# Substitutions in a minibinder against an AraC family regulator

The target is an AraC family transcriptional regulator from Eubacterium limosum, possibly just one domain of it.

Target sequence: MHYEITELSPRTITGITARNNNFSPGSAEVIGGLWQQLYNGVYLGIPDKVNSRTIALYNHYESDEKGDYDITVGCETAPSAPLPQGLSVQTIPGGRYARFRVQGDVQSAVTDFWQALWQLPLDRRFEADFEEYTGTDPQNMTIDIYISLR

Starting binder sequence: RLFFYFIRVLRKIEELEEAGASDEEIERVMDEFESYFLERAPDPEEVEEIRSHFESIREAFRKRRR

This is the structural model for those sequences.
């Protein structure tokens, strides 16, 4: 897999958050349910979006990919954005990230990425990892995936 | 599944709002999108999902205009 090392400034994400674990029954439905809520109308209710891209943020890891984590689905917002009832605000910390660019069908491309990532000898920090979605065609999206590094 | 296809609708609504389109024009565009998805629905379960989704989008849109 090809990636570039980059350094990011902190970013603010507003969205819907749930606690998840990849080895629990129904873990895929937790993530899918957040996306469903976003596109059923929550997207329109996120104030002060800095752009139209959607973000899936994985943070607050208990340990590594085998433990519990928070998943937030939403958008980047101004740091001063108000927080509507029922939504949460998260911070993507500044620091070093491996940036991967994934293109194709949104459902399979993201799944295939994570399966490949778990086999890659990458020095992961397990602090904040996120997917940033560009475009409107789910069969041909561009997804930038950032993996936090030590 | 279908929710990723709906990003086009949400993006278009925002685009029209930024361009100063009337509420009537935006509602008409939502109706056009709904018809597009309904014509391509393979079974009654997806028809109901599409209708429920557009009801939710309309409600969210109208709430913002109050």
């Amino acid at each position: 897999m090809h990636y570039e090392i980059t350094e990011l400034s902190p970013r603010t994400i507003t969205g819907i958050t749930a606690r998840n674990n990849n080895f629990s029954p129904g873990s895929a439905e937790v993530i899918g349910g957040l996306w469903q809520q976003l596109y059923n109308g929550v997207y329109l209710g996120i104030p002060d979006k800095v752009n139209s891209r959607t973000i899936a943020l994985y943070n607050h890891y208990e340990s590594d990919e085998k433990g519990d984590y928070d998943i937030t689905v939403g958008c980047e917002t101004a740091p001063s954005a108000p927080l509507p009832q029922g939504l949460s605000v998260q911070t993507i910390p500044g620091g070093r990230y491996a940036r991967f660019r994934v293109q194709g069908d949104v459902q399979s491309a993201v799944t295939d990425f994570w399966q490949a990532l778990w086999q890659l000898p990458l020095d992961r920090r397990f602090e904040a990892d996120f997917e940033e979605y560009t475009g409107t065609d789910p069969q041909n999206m561009t997804i930038d995936i950032y993996i936090s590094l030590r | 599944r279908l929710f990723f296809y709906f990003i086009r609708v949400l993006r278009k609504i925002e685009e029209l709002e930024e361009a100063g389109a009337s509420d009537e024009e935006i509602e008409r565009v939502m109706d056009e999108f709904e018809s597009y998805f309904l014509e391509r629905a393979p079974d009654p379960e997806e028809v109901e999902e599409i209708r429920s989704h557009f009801e939710s989008i309309r409600e969210a849109f109208r709430k913002r205009r109050r």

Nothing here has been tested at the bench, so every structure and every change in binding is a computed prediction.

## I7T

Predicted binding for the I7T mutant is weaker than for the starting design. I7, in the binder's first helix, rests against Y39, Y43 and T136 of the target. Threonine is shorter and more polar, so it plausibly fills this largely aromatic site less well. The mutant cannot be placed on the target reliably, which leaves that explanation tentative. The starting sequence remains the working design.

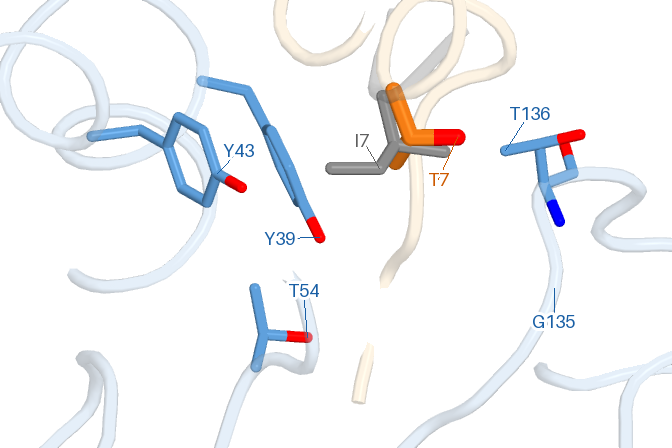
I7T near target residues Y39, Y43 and T136, with the old side chain in gray, the new one in orange and the target's residues in blue. In every panel, a dashed line is a polar contact in that particular model; the text counts only contacts that most of the models share.

## H53S

If H53S is introduced, binding is predicted to improve greatly. H53, in the binder's third helix, lies against the target's Y39 and N40 and hydrogen-bonds to N40. Serine keeps only the hydrogen bond. Elsewhere, binder R1 reaches target Q107, and binder E14 trades its hydrogen bond to target Y43 for contact with L44.

One reading is that a small hydroxyl side chain satisfies N40 while letting the helices settle more comfortably. H53S is carried forward into the working design.

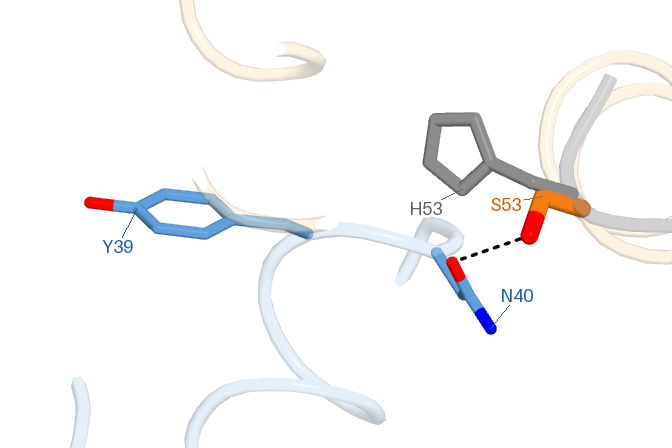
H53S beside the target's Y39 and N40.

## R8W

Relative to the working design, R8W is predicted to bind far worse. R8, in the first helix, leans on T136 in a target loop. Tryptophan keeps that contact and adds a hydrogen bond to the T136 backbone. Binder R11 also gains a bond to the backbone of target S52, while binder I7 loses touch with T136.

These contacts do not explain so large a drop, though a rigid ring may suit this loop less than a flexible, charged chain. R8 stays.

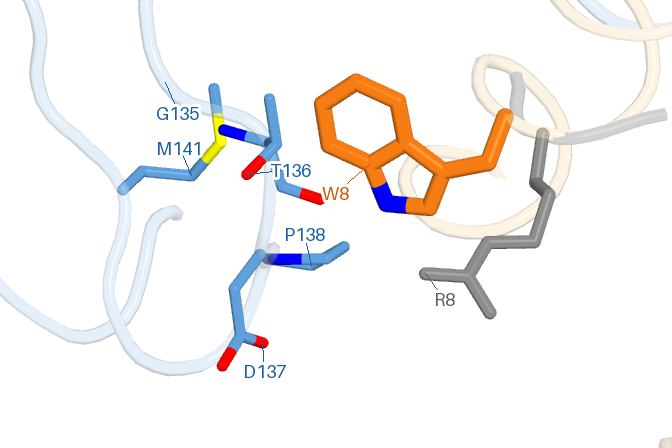
R8W with the target loop from G135 to P138, and M141.

## F4K and E14L

Together, F4K and E14L are expected to leave affinity about where it is. In the first helix, F4 nestles among the target's W35, Y39, V106 and P138, whereas lysine touches only P138. Leucine at binder position 14 keeps the glutamate's contacts with target Y43 and L44 but cannot form its salt bridge to K49. Binder R1 also leaves target Q107.

The level outcome is surprising given these losses, and the effects of the two substitutions cannot be separated. Neither is kept.

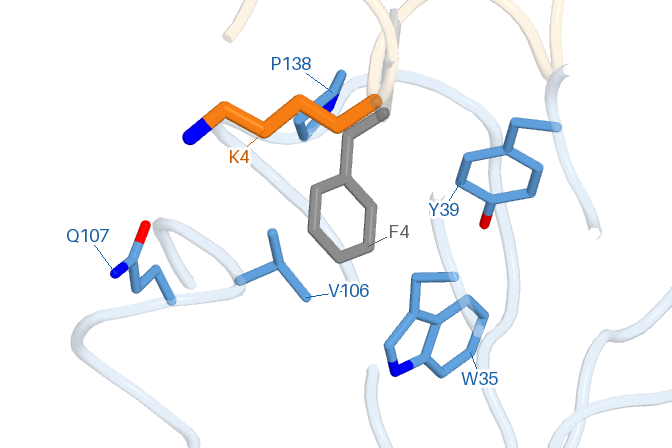
F4K among the target's W35, Y39, V106 and P138.

## F4V

Computed binding strength for F4V is lower than for the working design. Like lysine, valine retains P138 but loses W35, Y39 and V106 of the target, and binder R1 again leaves target Q107. Valine is hydrophobic but probably too short to span this pocket. Since the lysine mutant loses the same contacts and holds level alongside E14L, reach may be only part of the explanation. F4 stays.

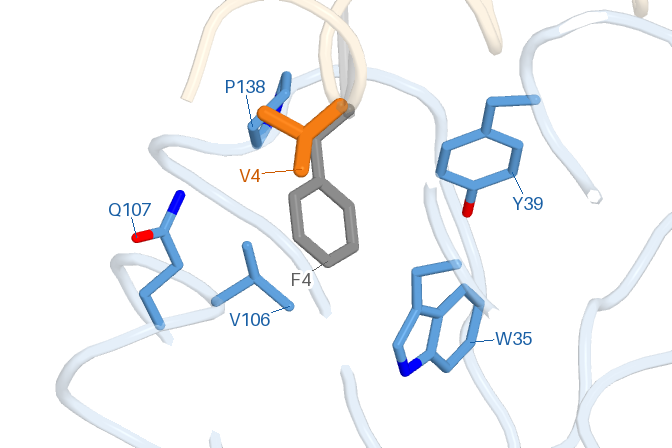
F4V with the target's W35, Y39, V106 and P138.

## F4D

With F4D in the binder, binding is predicted to weaken sharply. No trustworthy placement emerges, so there are no new contacts to compare with those of phenylalanine. A short carboxylate would be costly to bury among the target's W35, Y39 and V106, whereas lysine has a long nonpolar stem and can hold its charge out toward water. The substitution is dropped.

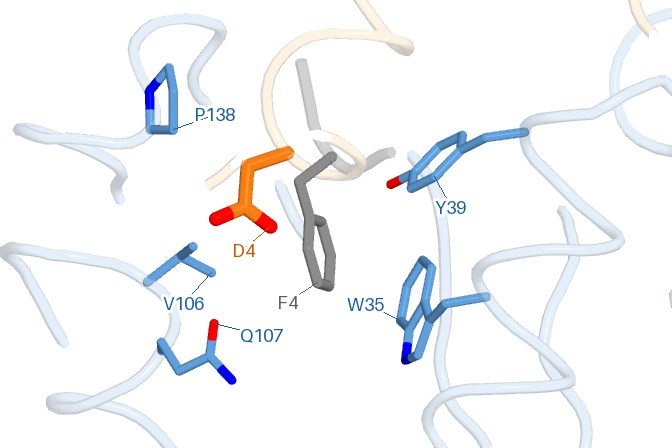
F4D shown with target residues W35, Y39, V106 and P138.

## E14D

Compared with the working design, E14D is predicted to bind about equally well. Aspartate keeps the salt bridge to target K49 but, being one carbon shorter, no longer rests on Y43 and L44. Those contacts appear dispensable while the charge pair remains. The working design keeps E14.

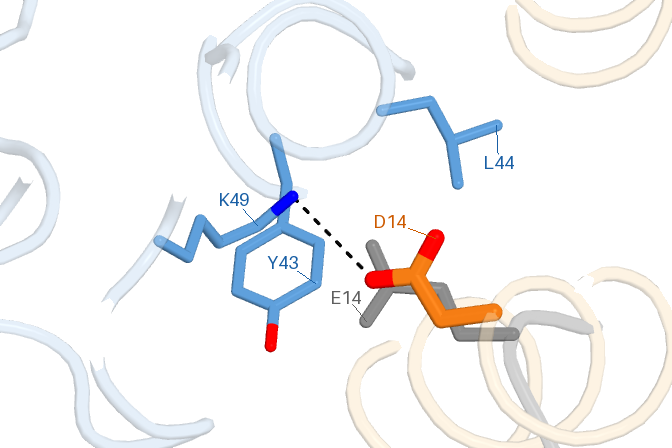
E14D near the target's Y43, L44 and K49.

## F3Y and S53N

The pair F3Y and S53N is expected to lower affinity. Tyrosine at position 3, in the first helix, touches the same target residues as phenylalanine: G32, W35, Q36 and Y39. Asparagine at binder position 53 replaces serine's hydrogen bond to target N40 with simple contact, and bonds to the Y39 backbone instead.

The visible change is at position 53, which makes it the likelier cause, but the pairing prevents a firm assignment. Both substitutions are set aside.

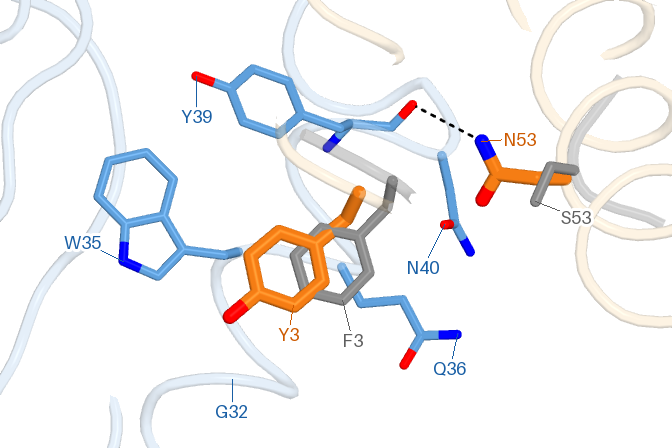
F3Y and S53N with the target's G32, W35, Q36, Y39 and N40.

## E14M

Modelled binding for E14M is much weaker than for the working design. Methionine lies against the target's Y43, K49 and S52, giving up both the salt bridge and L44. The rest of the helix shifts too. Binder R1, I7 and I13 lose target Q107, Y43 and L44 respectively, while binder F4 gains target Y133. Binder R11 bonds to the backbone of target G135 but comes close to the like charge of target R53.

Leucine also lacks the salt bridge, yet the mutant pairing it with F4K holds level, so this wider rearrangement may matter more than the missing charge. E14 stays.

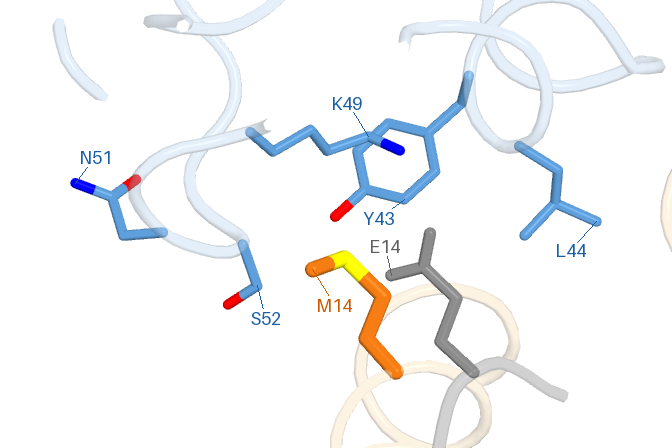
E14M beside the target's Y43, L44, K49 and S52.

## Y5F and S53G

If Y5F and S53G are introduced together, predicted binding falls steeply. Y5, in the first helix, sits on target P138 and hydrogen-bonds to Q139, while binder S53 bonds to target N40. Each substitution removes a hydroxyl, and glycine also tends to destabilize a helix. The mutant's position on the target is too uncertain to read contacts from, and either change could be responsible. Neither is kept.

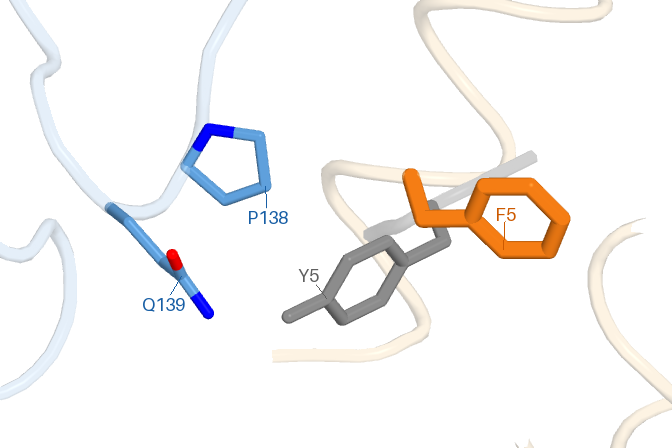
Y5F next to the target's P138 and Q139.

## F4W

Relative to the working design, F4W is predicted to bind better. Tryptophan preserves phenylalanine's contacts with the target's W35, Y39, V106 and P138 and extends to Q107 and Y133. In the third helix, binder A60 also gains contact with target L44.

The larger ring system probably fills the pocket more completely, consistent with the poorer results for valine and aspartate. F4W joins H53S in the working design.

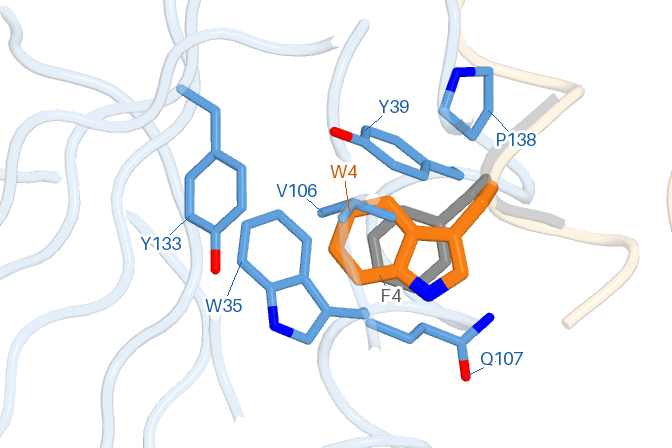
F4W among the target's W35, Y39, V106, Q107, Y133 and P138.

## F3L and R64N

F3L with R64N is expected to reduce affinity. Leucine at binder position 3 keeps target W35 and Q36 and exchanges G32 for Y39. R64, late in the third helix, rests on target L44 and bonds to its backbone, though it lies near the like charge of K49. Asparagine keeps the bond and removes that repulsion, but no longer rests on L44. Binder E14 and A60 lose L44 as well.

Leaving this leucine less covered may be the cost, although F3L could also contribute. Both substitutions are dropped.

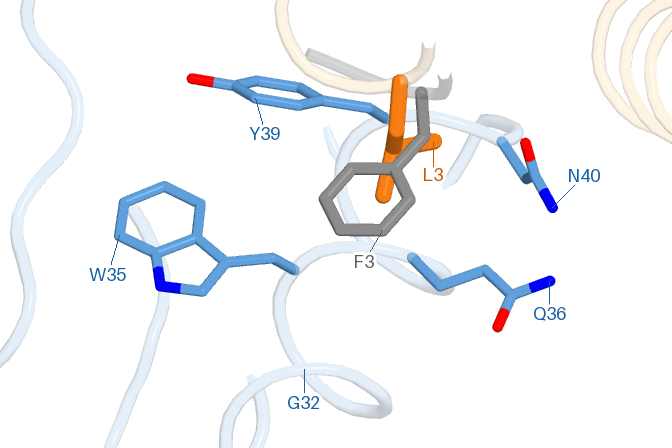
F3L with the target's G32, W35, Q36 and Y39.

## S35A

Predicted binding strength for S35A is level with the working design. This position is in the binder's second helix, and neither serine nor alanine makes lasting contact with the target, so little change is unsurprising. S35 stays.

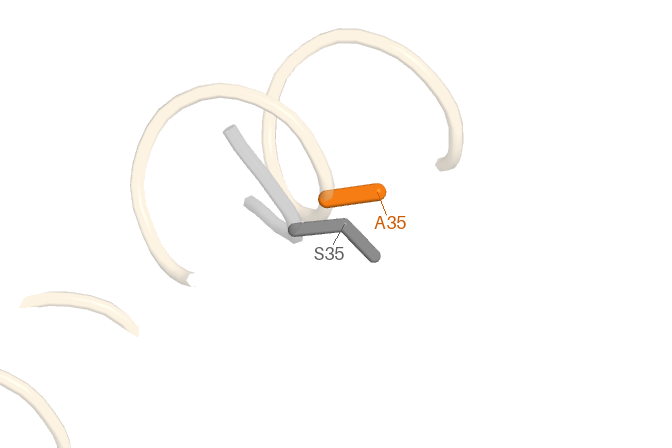
S35A, with no target residue close enough to be drawn.

## F3Y and I7H

When F3Y and I7H are introduced together, binding is predicted to improve. Tyrosine at binder position 3 hydrogen-bonds to the backbone of target G32, keeps W35 and Q36, and adds Y39. Histidine at binder position 7 retains isoleucine's contacts with target Y39, Y43 and T136, reaches T54, and bonds to the S52 backbone. Binder R1 and W4 both lose target Q107.

Each new side chain combines a ring with a polar group that finds a backbone partner. Unlike threonine, histidine seems able to offer polarity while still filling its site. Neither substitution is tested alone, so the gain belongs to the pair, and both are carried forward.

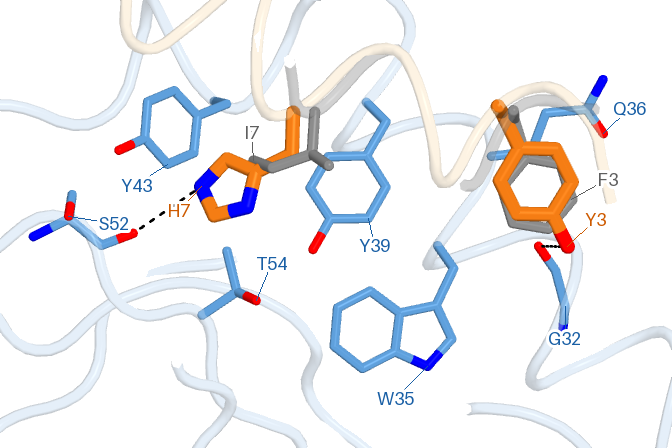
I7H and F3Y with the target's G32, W35, Q36, Y39, Y43, S52 and T54.

## F6L

Against the working design, F6L is predicted to bind much the same. F6, in the first helix, lies against target Y39, while leucine only grazes Y39 and N40. Binder Y3 loses its bond to the backbone of target G32, and binder R8 gains one to the backbone of target T136. The ring at position 6 seems to contribute little, or these changes offset each other. F6 stays.

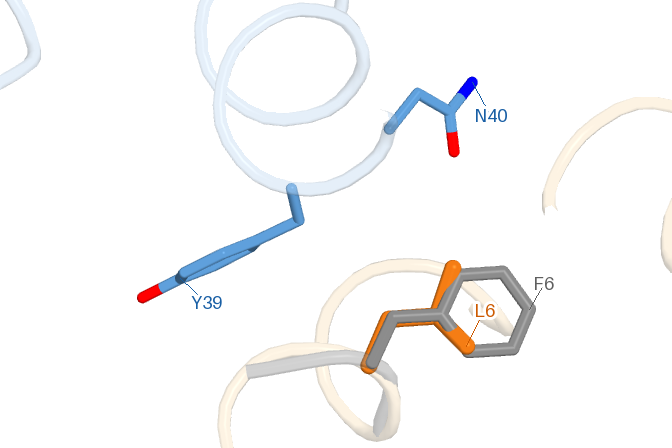
F6L beside the target's Y39 and N40.

## R64I

R64I is expected to leave affinity essentially intact. Isoleucine still rests on target L44, losing both arginine's backbone hydrogen bond and its repulsion with K49. Binder R1 regains target Q107, and binder R8 bonds to the backbone of target T136. Taken with the asparagine mutant, this suggests that covering L44 may matter more than bonding to it. The working design keeps R64.

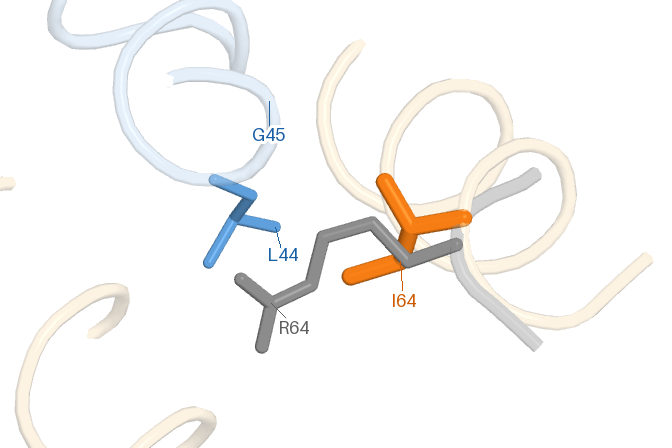
R64I near the target's L44 and G45.

## H7L and S53M

Computed binding for H7L with S53M is far below that of the working design. Leucine at binder position 7 keeps target Y39, Y43 and T136 but loses T54 and the bond to S52. Methionine at binder position 53 touches target N40 without bonding to it. Binder Y3 now merely touches target G32, binder F6 leaves target Y39, and binder W4 gains target M141.

Losing polar anchors on both helices could account for the drop, though each substitution's share is unknown. Neither is kept.

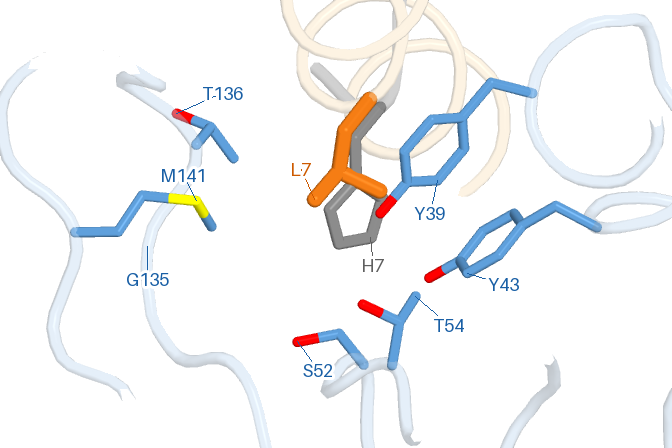
H7L with the target's Y39, Y43, S52, T54 and T136.

## E55A

If E55A is introduced, predicted binding stays about the same. Although position 55 is in the binder's third helix, near S53 and S56, neither glutamate nor alanine holds a contact with the target. E55 stays.

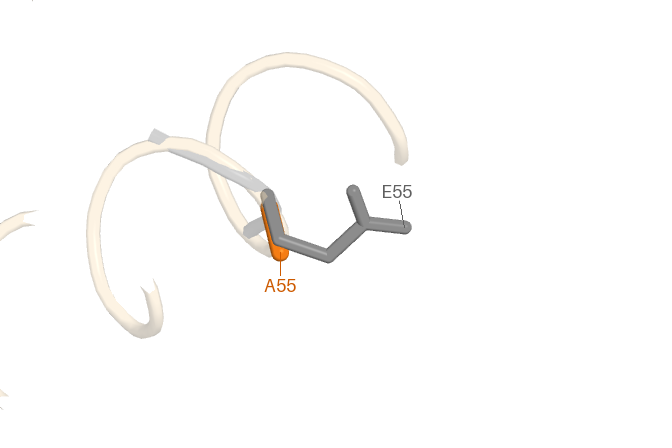
E55A, which has no target residue near enough to show.

## The final design

The best design carries F3Y, F4W, I7H and H53S. It is predicted to bind far better than the starting design, and its interface is modelled with confidence.

Final binder sequence: RLYWYFHRVLRKIEELEEAGASDEEIERVMDEFESYFLERAPDPEEVEEIRSSFESIREAFRKRRR

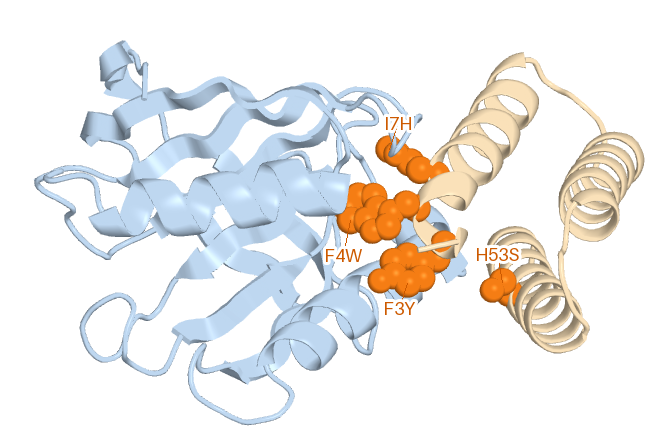
The whole final complex, with the target in pale blue, the binder in pale orange and the side chains that differ from the start as orange spheres.

## What this target wants from a binder

The predictions favor a first helix that lays rings along the target's W35, Y39 and Y43. Binder position 4 does best with tryptophan, which spans the pocket from W35 to P138. Tyrosine at 3 and histidine at 7 are favored as a pair, each adding a hydrogen bond to the target backbone. On the third helix, the clearest preference is serine at 53, small and bonded to target N40.

Around this core, the favored design keeps Y5 bonded to target Q139, R8 against target T136, and an acidic residue at 14 facing target K49. Binder L10, I13 and a long or hydrophobic side chain at 64 cover target L44, although L10 and I13 are never varied. Positions 6, 35 and 55 tolerate the substitutions tried.

The predictions argue against valine or aspartate at 4, threonine at 7, tryptophan at 8 and methionine at 14. Every mutant that replaces S53 also fares worse, though always with a second substitution present.